Q: What chemical problem does this site on the DUF5615 domain-containing protein pose?

A: It mixes nonpolar leucines and prolines with arginines and polar loops. A binder has to cover the greasy parts while compensating any charged or polar groups it takes out of water.

Q: The target sequence is: MKFKLDENIGQRGINQLKQAGYDVSTVLEQGLTSASDPTVIKVCQAEDRCLVTLDLDFSNPLQYVPSEYKGIAVLRLPNRATIDDLTDAIQTLIGGLQRENIIGNLWIIQRGRIRIYQQNDR

The starting design, a helical minibinder of 83 residues, is: SKKMDEKTYRMLKNLLQKLKEFAEDLEAGKKSDWKSYSISEEEVELLKELIKERAEYADDDEVFDMLIEAGFYLQEILEKLAQ

Predicted starting complex, target first:
């Protein structure tokens, strides 16, 4: 499974996903930190990568139709989030990936839970 | 964060149920339209605006989830009607 992480996910989150055995690319390493949201997600699609982001704009299903992408994971952290909040959210994502397929879906990760939003999957 | 007023909340809850029924019927192969579910153009445009503002309701889990779910049904309906 291949991921692209936005610039707001620090090295601990990157390492956590790599240690779980995933192929990780970052917006920062590709010089995409000034790129628009549509550009970032288009790169994810072209590279067959799931997007992992803190940006709730990617949760708008009218703008980013999940079935067109290789997965969208939005981490909803609390206000004044700590590094533990981030690593807990990434661990929740990893746990979900062992049970469910994120490709074509929107996942909202919050407080140890995953809400899965998919277009009619039948 | 923002709190949704009761009138808008009740309208959203009713609209979500109608959107769910319409989307499910379209997926089952039924031909239908917005009028059959008593969904007005004004309700659809209001919902689109509420979905754009969904991050303002991030601390209200129920409202935020309803906006995401309604967006999914609305997208499914628009896609099916375009076919």

What kind of evidence is there?

A: All structures and binding effects here are computed predictions, not measurements. Each trial is compared with the parent sequence, the best design up to that point.

Q: The first trial combines D61L, I68V, F72S and E79H in the binder. What happens?

A: Predicted affinity increases, and this becomes the parent sequence. Leu61 trades the aspartate's salt bridges with target Arg76 and Arg115 for contact with Gln110. The smaller Val68 and Ser72 keep only target Tyr117, and His79 has no steady partner. Elsewhere, binder Ala55 and Gln75 gain contact with target Leu56 and Leu62, respectively. The helices may settle more comfortably, but no single replacement can take the credit.

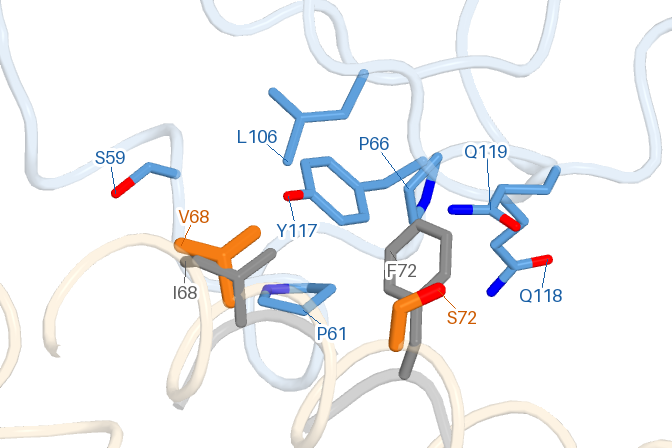
F72S and I68V, with old side chains gray, new ones orange, and target residues including Pro61 and Tyr117 blue. Throughout, dashed lines are the polar contacts of just the one model drawn; the text counts only contacts that most of the models share.

Q: What does R54T do?

A: It decreases predicted affinity. Arg54, on the binder's second helix, hydrogen-bonds to target Ser59 and the backbone of Leu56 and Asp57, while lying against Asn60. Threonine keeps none of this, probably because it is too short to reach.

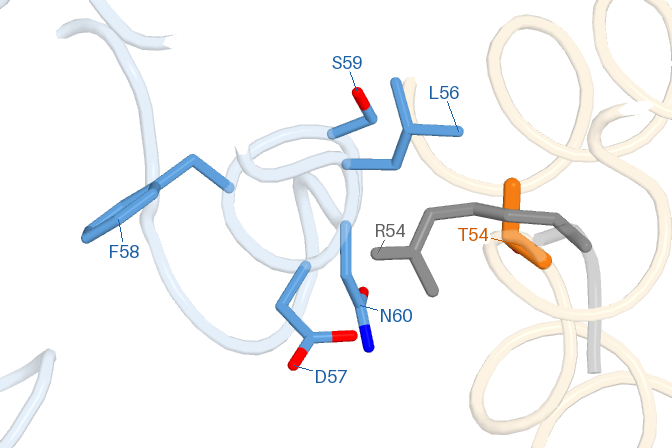
R54T beside target Leu56, Asp57, Ser59 and Asn60.

Q: How about D59S, F64Y, G71S and Y73N together?

A: Predicted affinity decreases sharply, and no reliable binding arrangement emerges. In the parent sequence, Phe64 rests on target Leu56 and Arg76, Asp59 and Gly71 only graze the target, and Tyr73 has no steady contact. An added hydroxyl at 64 or 71 might be hard to accommodate, but the effects cannot be separated.

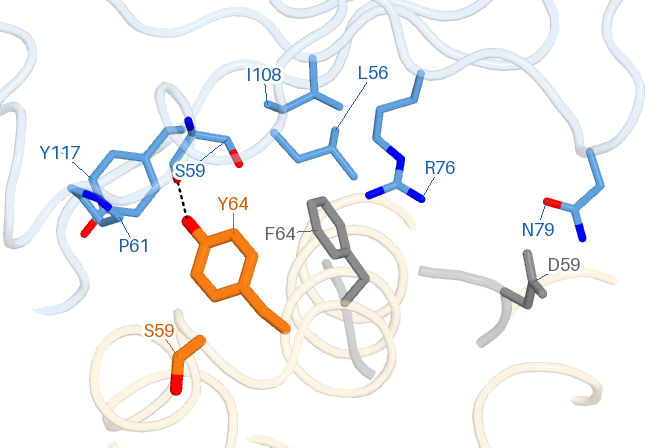
F64Y and D59S with target residues including Leu56, Arg76 and Asn79.

Q: And D65P?

A: There is a large decrease in predicted affinity, with the binder's placement left uncertain. Binder Asp65 forms a salt bridge with target Arg115. Proline removes that charge and lacks the backbone NH needed for helical hydrogen bonding, so it may also distort the third helix.

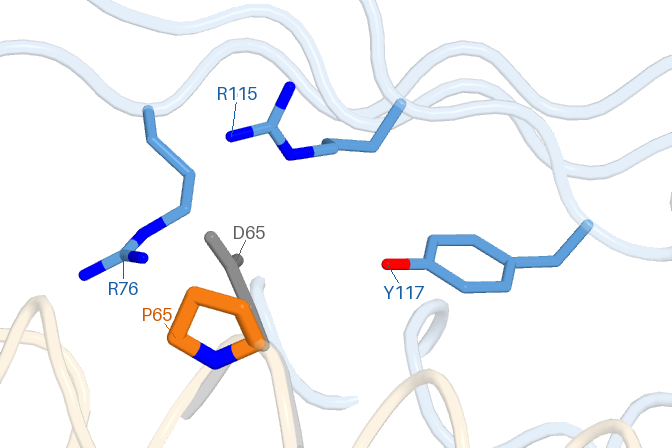
D65P laid onto the parent pose, near target Arg76, Arg115 and Tyr117.

Q: What follows from Q75E?

A: Predicted affinity stays about the same, so Gln75 remains. Both side chains lie against target Leu62 and Val65, and glutamate exchanges a hydrogen bond with target Gln118 for a salt bridge with Arg122. The new attraction may only repay the lost bond and the cost of partly burying a charge.

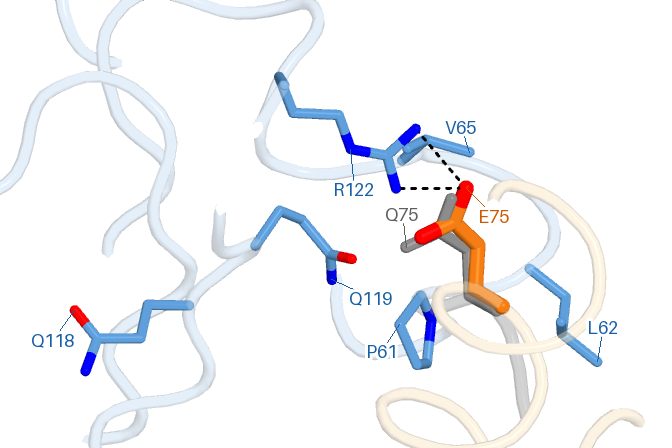
Q75E with target Leu62, Val65, Gln118 and Arg122.

Q: How does S72M fare?

A: Predicted affinity increases, and Met72 joins the parent sequence. Where serine meets only target Tyr117, methionine also reaches Pro61, Pro66 and Gln118. Its flexible, nonpolar chain plausibly molds to these rings. The original phenylalanine covers much the same patch, but no trial compares it directly with methionine.

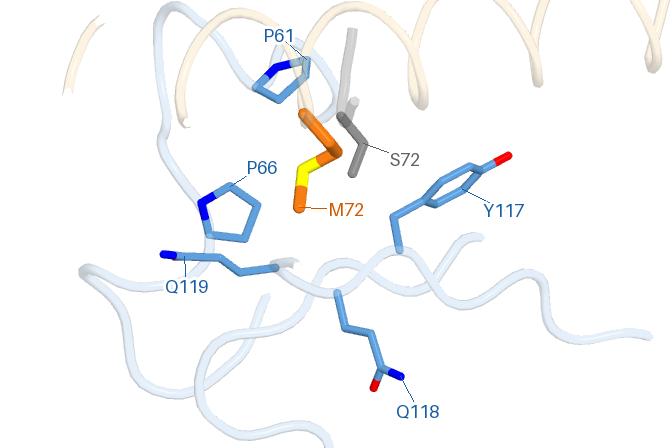
S72M among target Pro61, Pro66, Tyr117 and Gln118.

Q: And the neighboring replacement G71M?

A: Predicted affinity decreases steeply, and the model cannot place the binder with confidence. Binder Gly71 lightly brushes target Pro61 and Leu62. The helix probably passes too close to that loop to admit a long side chain.

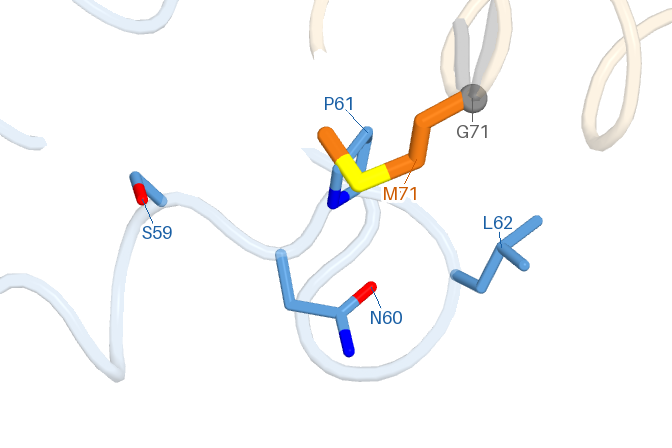
G71M laid onto the parent pose, beside target Pro61 and Leu62.

Q: What comes of combining I51V, R54A, A58G and E76K?

A: A large decrease in predicted affinity. Val51 still touches target Leu62, and Gly58 keeps the backbone hydrogen bond to target Arg76. However, Ala54 loses the arginine's network, and Lys76 loses the glutamate's hydrogen bond to the backbone of target Asn120. The R54T result makes position 54 a likely contributor, though not necessarily the only one.

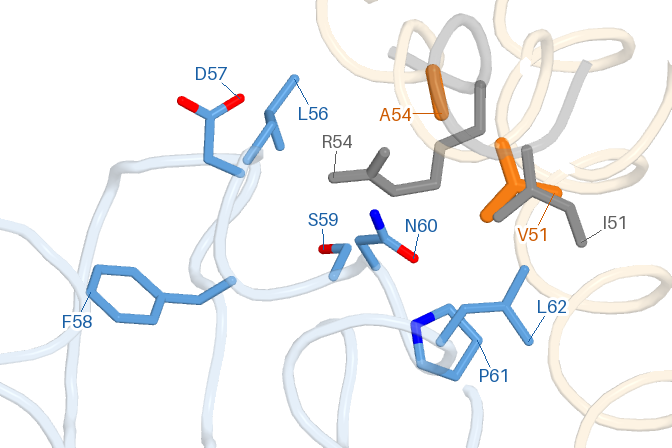
R54A and I51V along the target stretch from Leu56 to Leu62.

Q: What about E27D, on the first helix?

A: Predicted affinity is essentially unchanged, and Glu27 stays. Glutamate sits against the similarly charged target Asp121, whereas the shorter aspartate touches Asn120. Relieving that apparent repulsion seems to matter little, perhaps because water screens it.

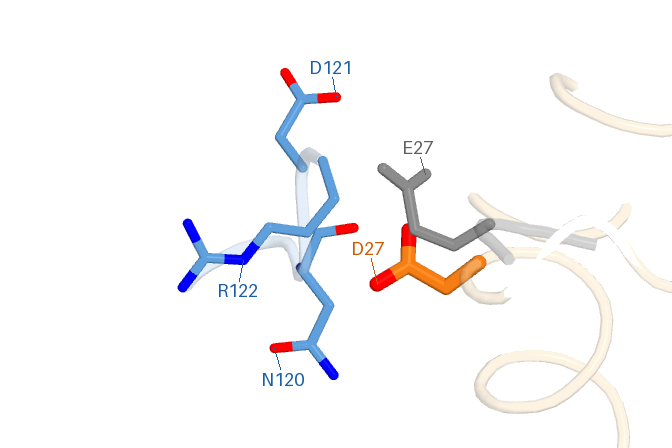
E27D near target Asn120, Asp121 and Arg122.

Q: And the same shortening on the third helix, E69D?

A: This increases predicted affinity and is carried into the parent sequence. Glu69 hardly meets target Tyr117, but Asp69 hydrogen-bonds to it and forms a salt bridge with target Arg115. The shorter chain apparently positions its carboxylate better. Contacts shift elsewhere too: binder Glu27 gains a hydrogen bond to target Asn120, and binder Asp59 switches from target Arg76 to Asn79.

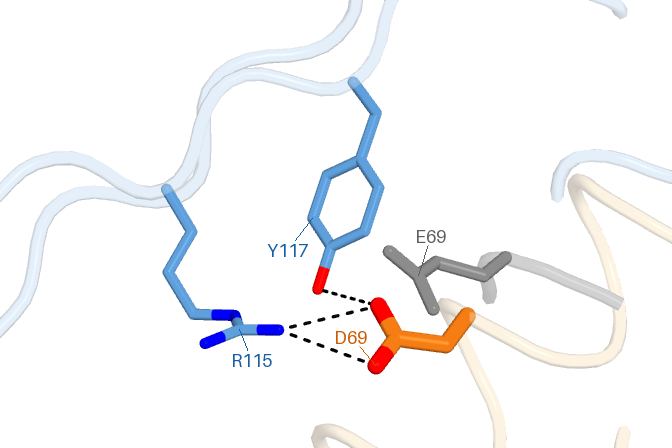
E69D with target Arg115 and Tyr117.

Q: What does E76K do alone?

A: Predicted affinity decreases greatly. Binder Glu76 now pairs with target Arg122, while lysine merely skims Gln119 and Asn120. Hydrogen bonds from binder Glu27 and Gln75 to that target loop also disappear. Reversing the charge probably turns attraction to Arg122 into repulsion and loosens the neighboring contacts.

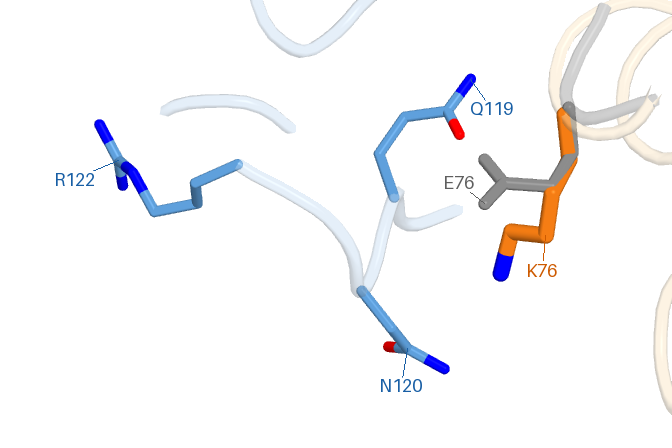
E76K beside target Gln119, Asn120 and Arg122.

Q: How do K31E, L61E, M72I and H79E fare as a set?

A: They bring a steep decrease in predicted affinity. Position 31 has no steady contact either way. Glu61 gains salt bridges with target Arg111 and Arg113, where leucine makes only glancing contacts. But Ile72 loses target Pro66 and Gln118, and Glu79 loses the histidine's contact with target Arg122. Lost packing may outweigh the new charge pairs, although no replacement is isolated.

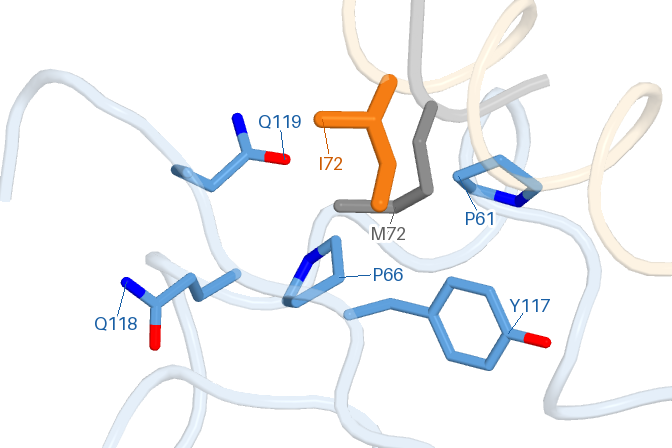
M72I with target Pro61, Pro66, Tyr117 and Gln119.

Q: What is the effect of D65E?

A: Predicted affinity holds roughly level, and Asp65 is retained. Aspartate bridges target Arg76 and Arg115, while glutamate keeps only Arg115. An acid of either length seems adequate here.

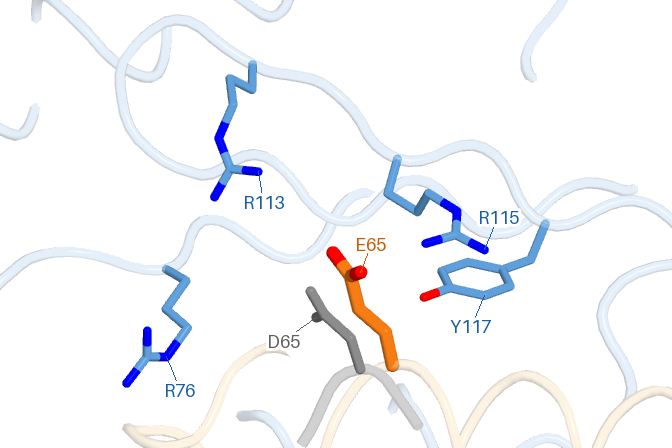
D65E near target Arg76, Arg115 and Tyr117.

Q: And L78M?

A: It leaves predicted affinity about where it is and is not adopted. Binder Leu78 has no steady target contact, and methionine only just reaches target Leu62, suggesting a position on the fringe of the interface.

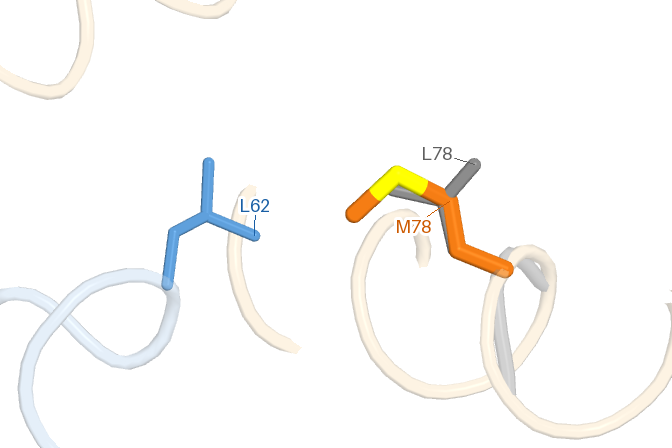
L78M beside target Leu62.

Q: What happens with Y57W, D65E, D69A and L74F?

A: Predicted affinity decreases. Trp57 loses the tyrosine's faint contact with target Arg76, while Glu65 and Phe74 retain target Arg115 and Leu62, respectively. Ala69 gives up the salt bridge to target Arg115 and the hydrogen bond to Tyr117. Since D65E alone is neutral, losing Asp69 is a plausible cause, but the bulkier aromatics could contribute.

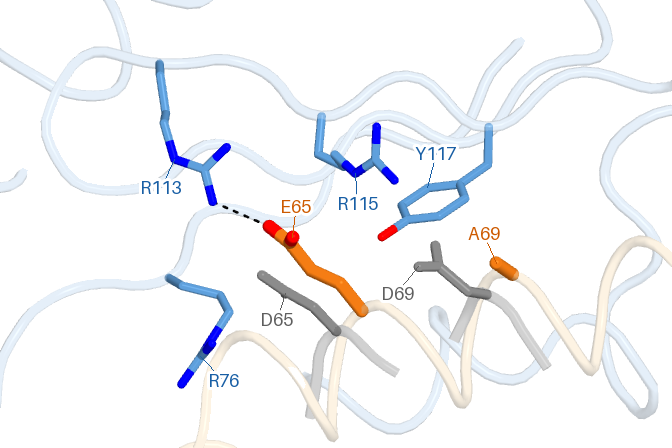
D65E and D69A with target Arg76, Arg115 and Tyr117.

Q: How does G71W turn out?

A: The decrease in predicted affinity is large, and no dependable complex is modelled. As with methionine, the likely reason is crowding where binder Gly71 approaches target Pro61 and Leu62.

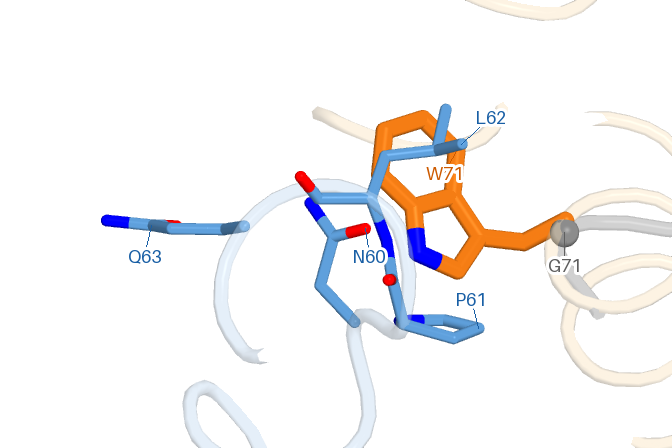
G71W laid onto the parent pose, near target Asn60, Pro61 and Leu62.

Q: What about E76D?

A: Predicted affinity hardly moves, so Glu76 stays. Aspartate preserves the salt bridge with target Arg122 and adds hydrogen bonds to Asn120, while binder Glu27 and Asp69 lose theirs to target Asn120 and Tyr117. Taken with E76K, this suggests that charge matters more than length here.

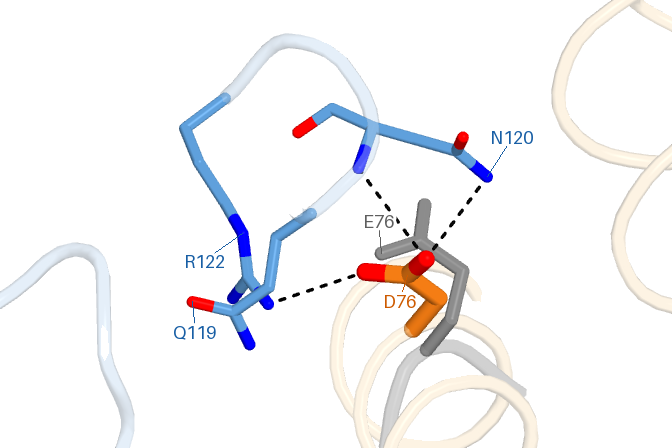
E76D with target Gln119, Asn120 and Arg122.

Q: And I51V, R54A, L61E and E76K together?

A: Predicted affinity decreases sharply. Val51 keeps target Leu62, and Glu61 gains bonds to target Gln110 and Arg111. Ala54, however, loses all steady contact, and Lys76 swaps the salt bridge with target Arg122 for a hydrogen bond to the Gln118 backbone. The result fits the single replacements at 54 and 76, though their shares are unknown.

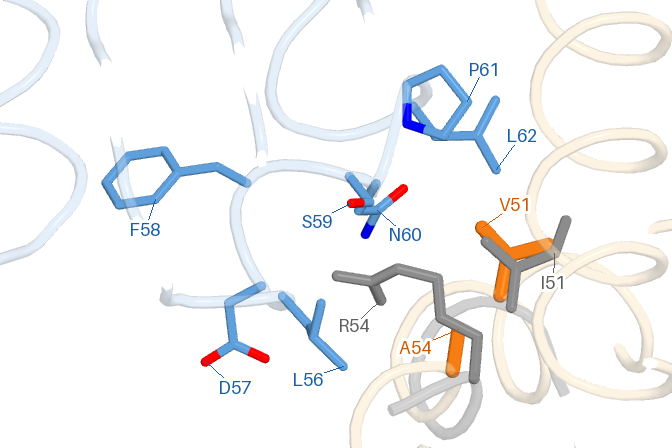
R54A and I51V with target Leu56, Asp57, Ser59 and Leu62.

Q: Which design is best overall?

A: The parent sequence established by E69D: SKKMDEKTYRMLKNLLQKLKEFAEDLEAGKKSDWKSYSISEEEVELLKELIKERAEYADDLEVFDMLVDAGMYLQEILHKLAQ

It differs from the start by D61L, I68V, E69D, F72M and E79H. Its predicted affinity is far higher, and its interface is modelled with confidence.

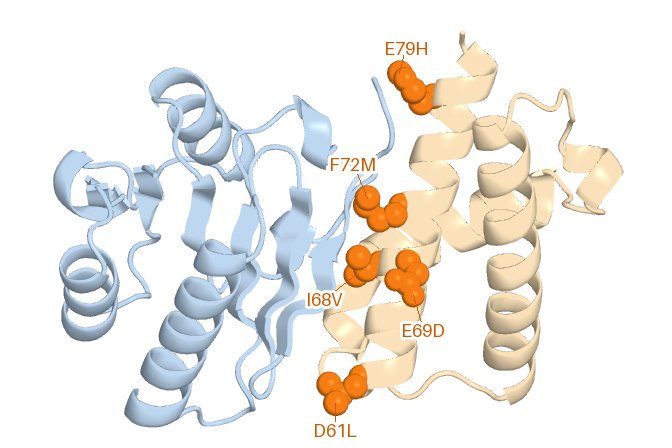
The whole final complex, with the target pale blue, the binder pale orange, and side chains that differ from the start as orange spheres.

Q: What does this target want from a binder?

A: The predictions favor nonpolar packing surrounded by well-placed charges. Binder Met72 covers the target's Pro61, Pro66 and Tyr117 patch, with Val68 alongside. Binder Ala55 and Phe64 meet target Leu56, and binder Ile51 and Leu74 meet target Leu62, though none of these supporting positions is tested alone.

Among the binder's polar positions, the predictions favor arginine at 54 to hydrogen-bond with the target backbone, aspartate at 69 for target Arg115 and Tyr117, and either acid at 65 and 76, facing target Arg115 and Arg122.

They argue against shortening Arg54, putting proline at 65 or lysine at 76, and replacing Gly71 with anything bulky. Extra salt bridges from 61 or 75 come with no predicted gain in these trials, so a new contact has to be weighed against whatever is lost with it.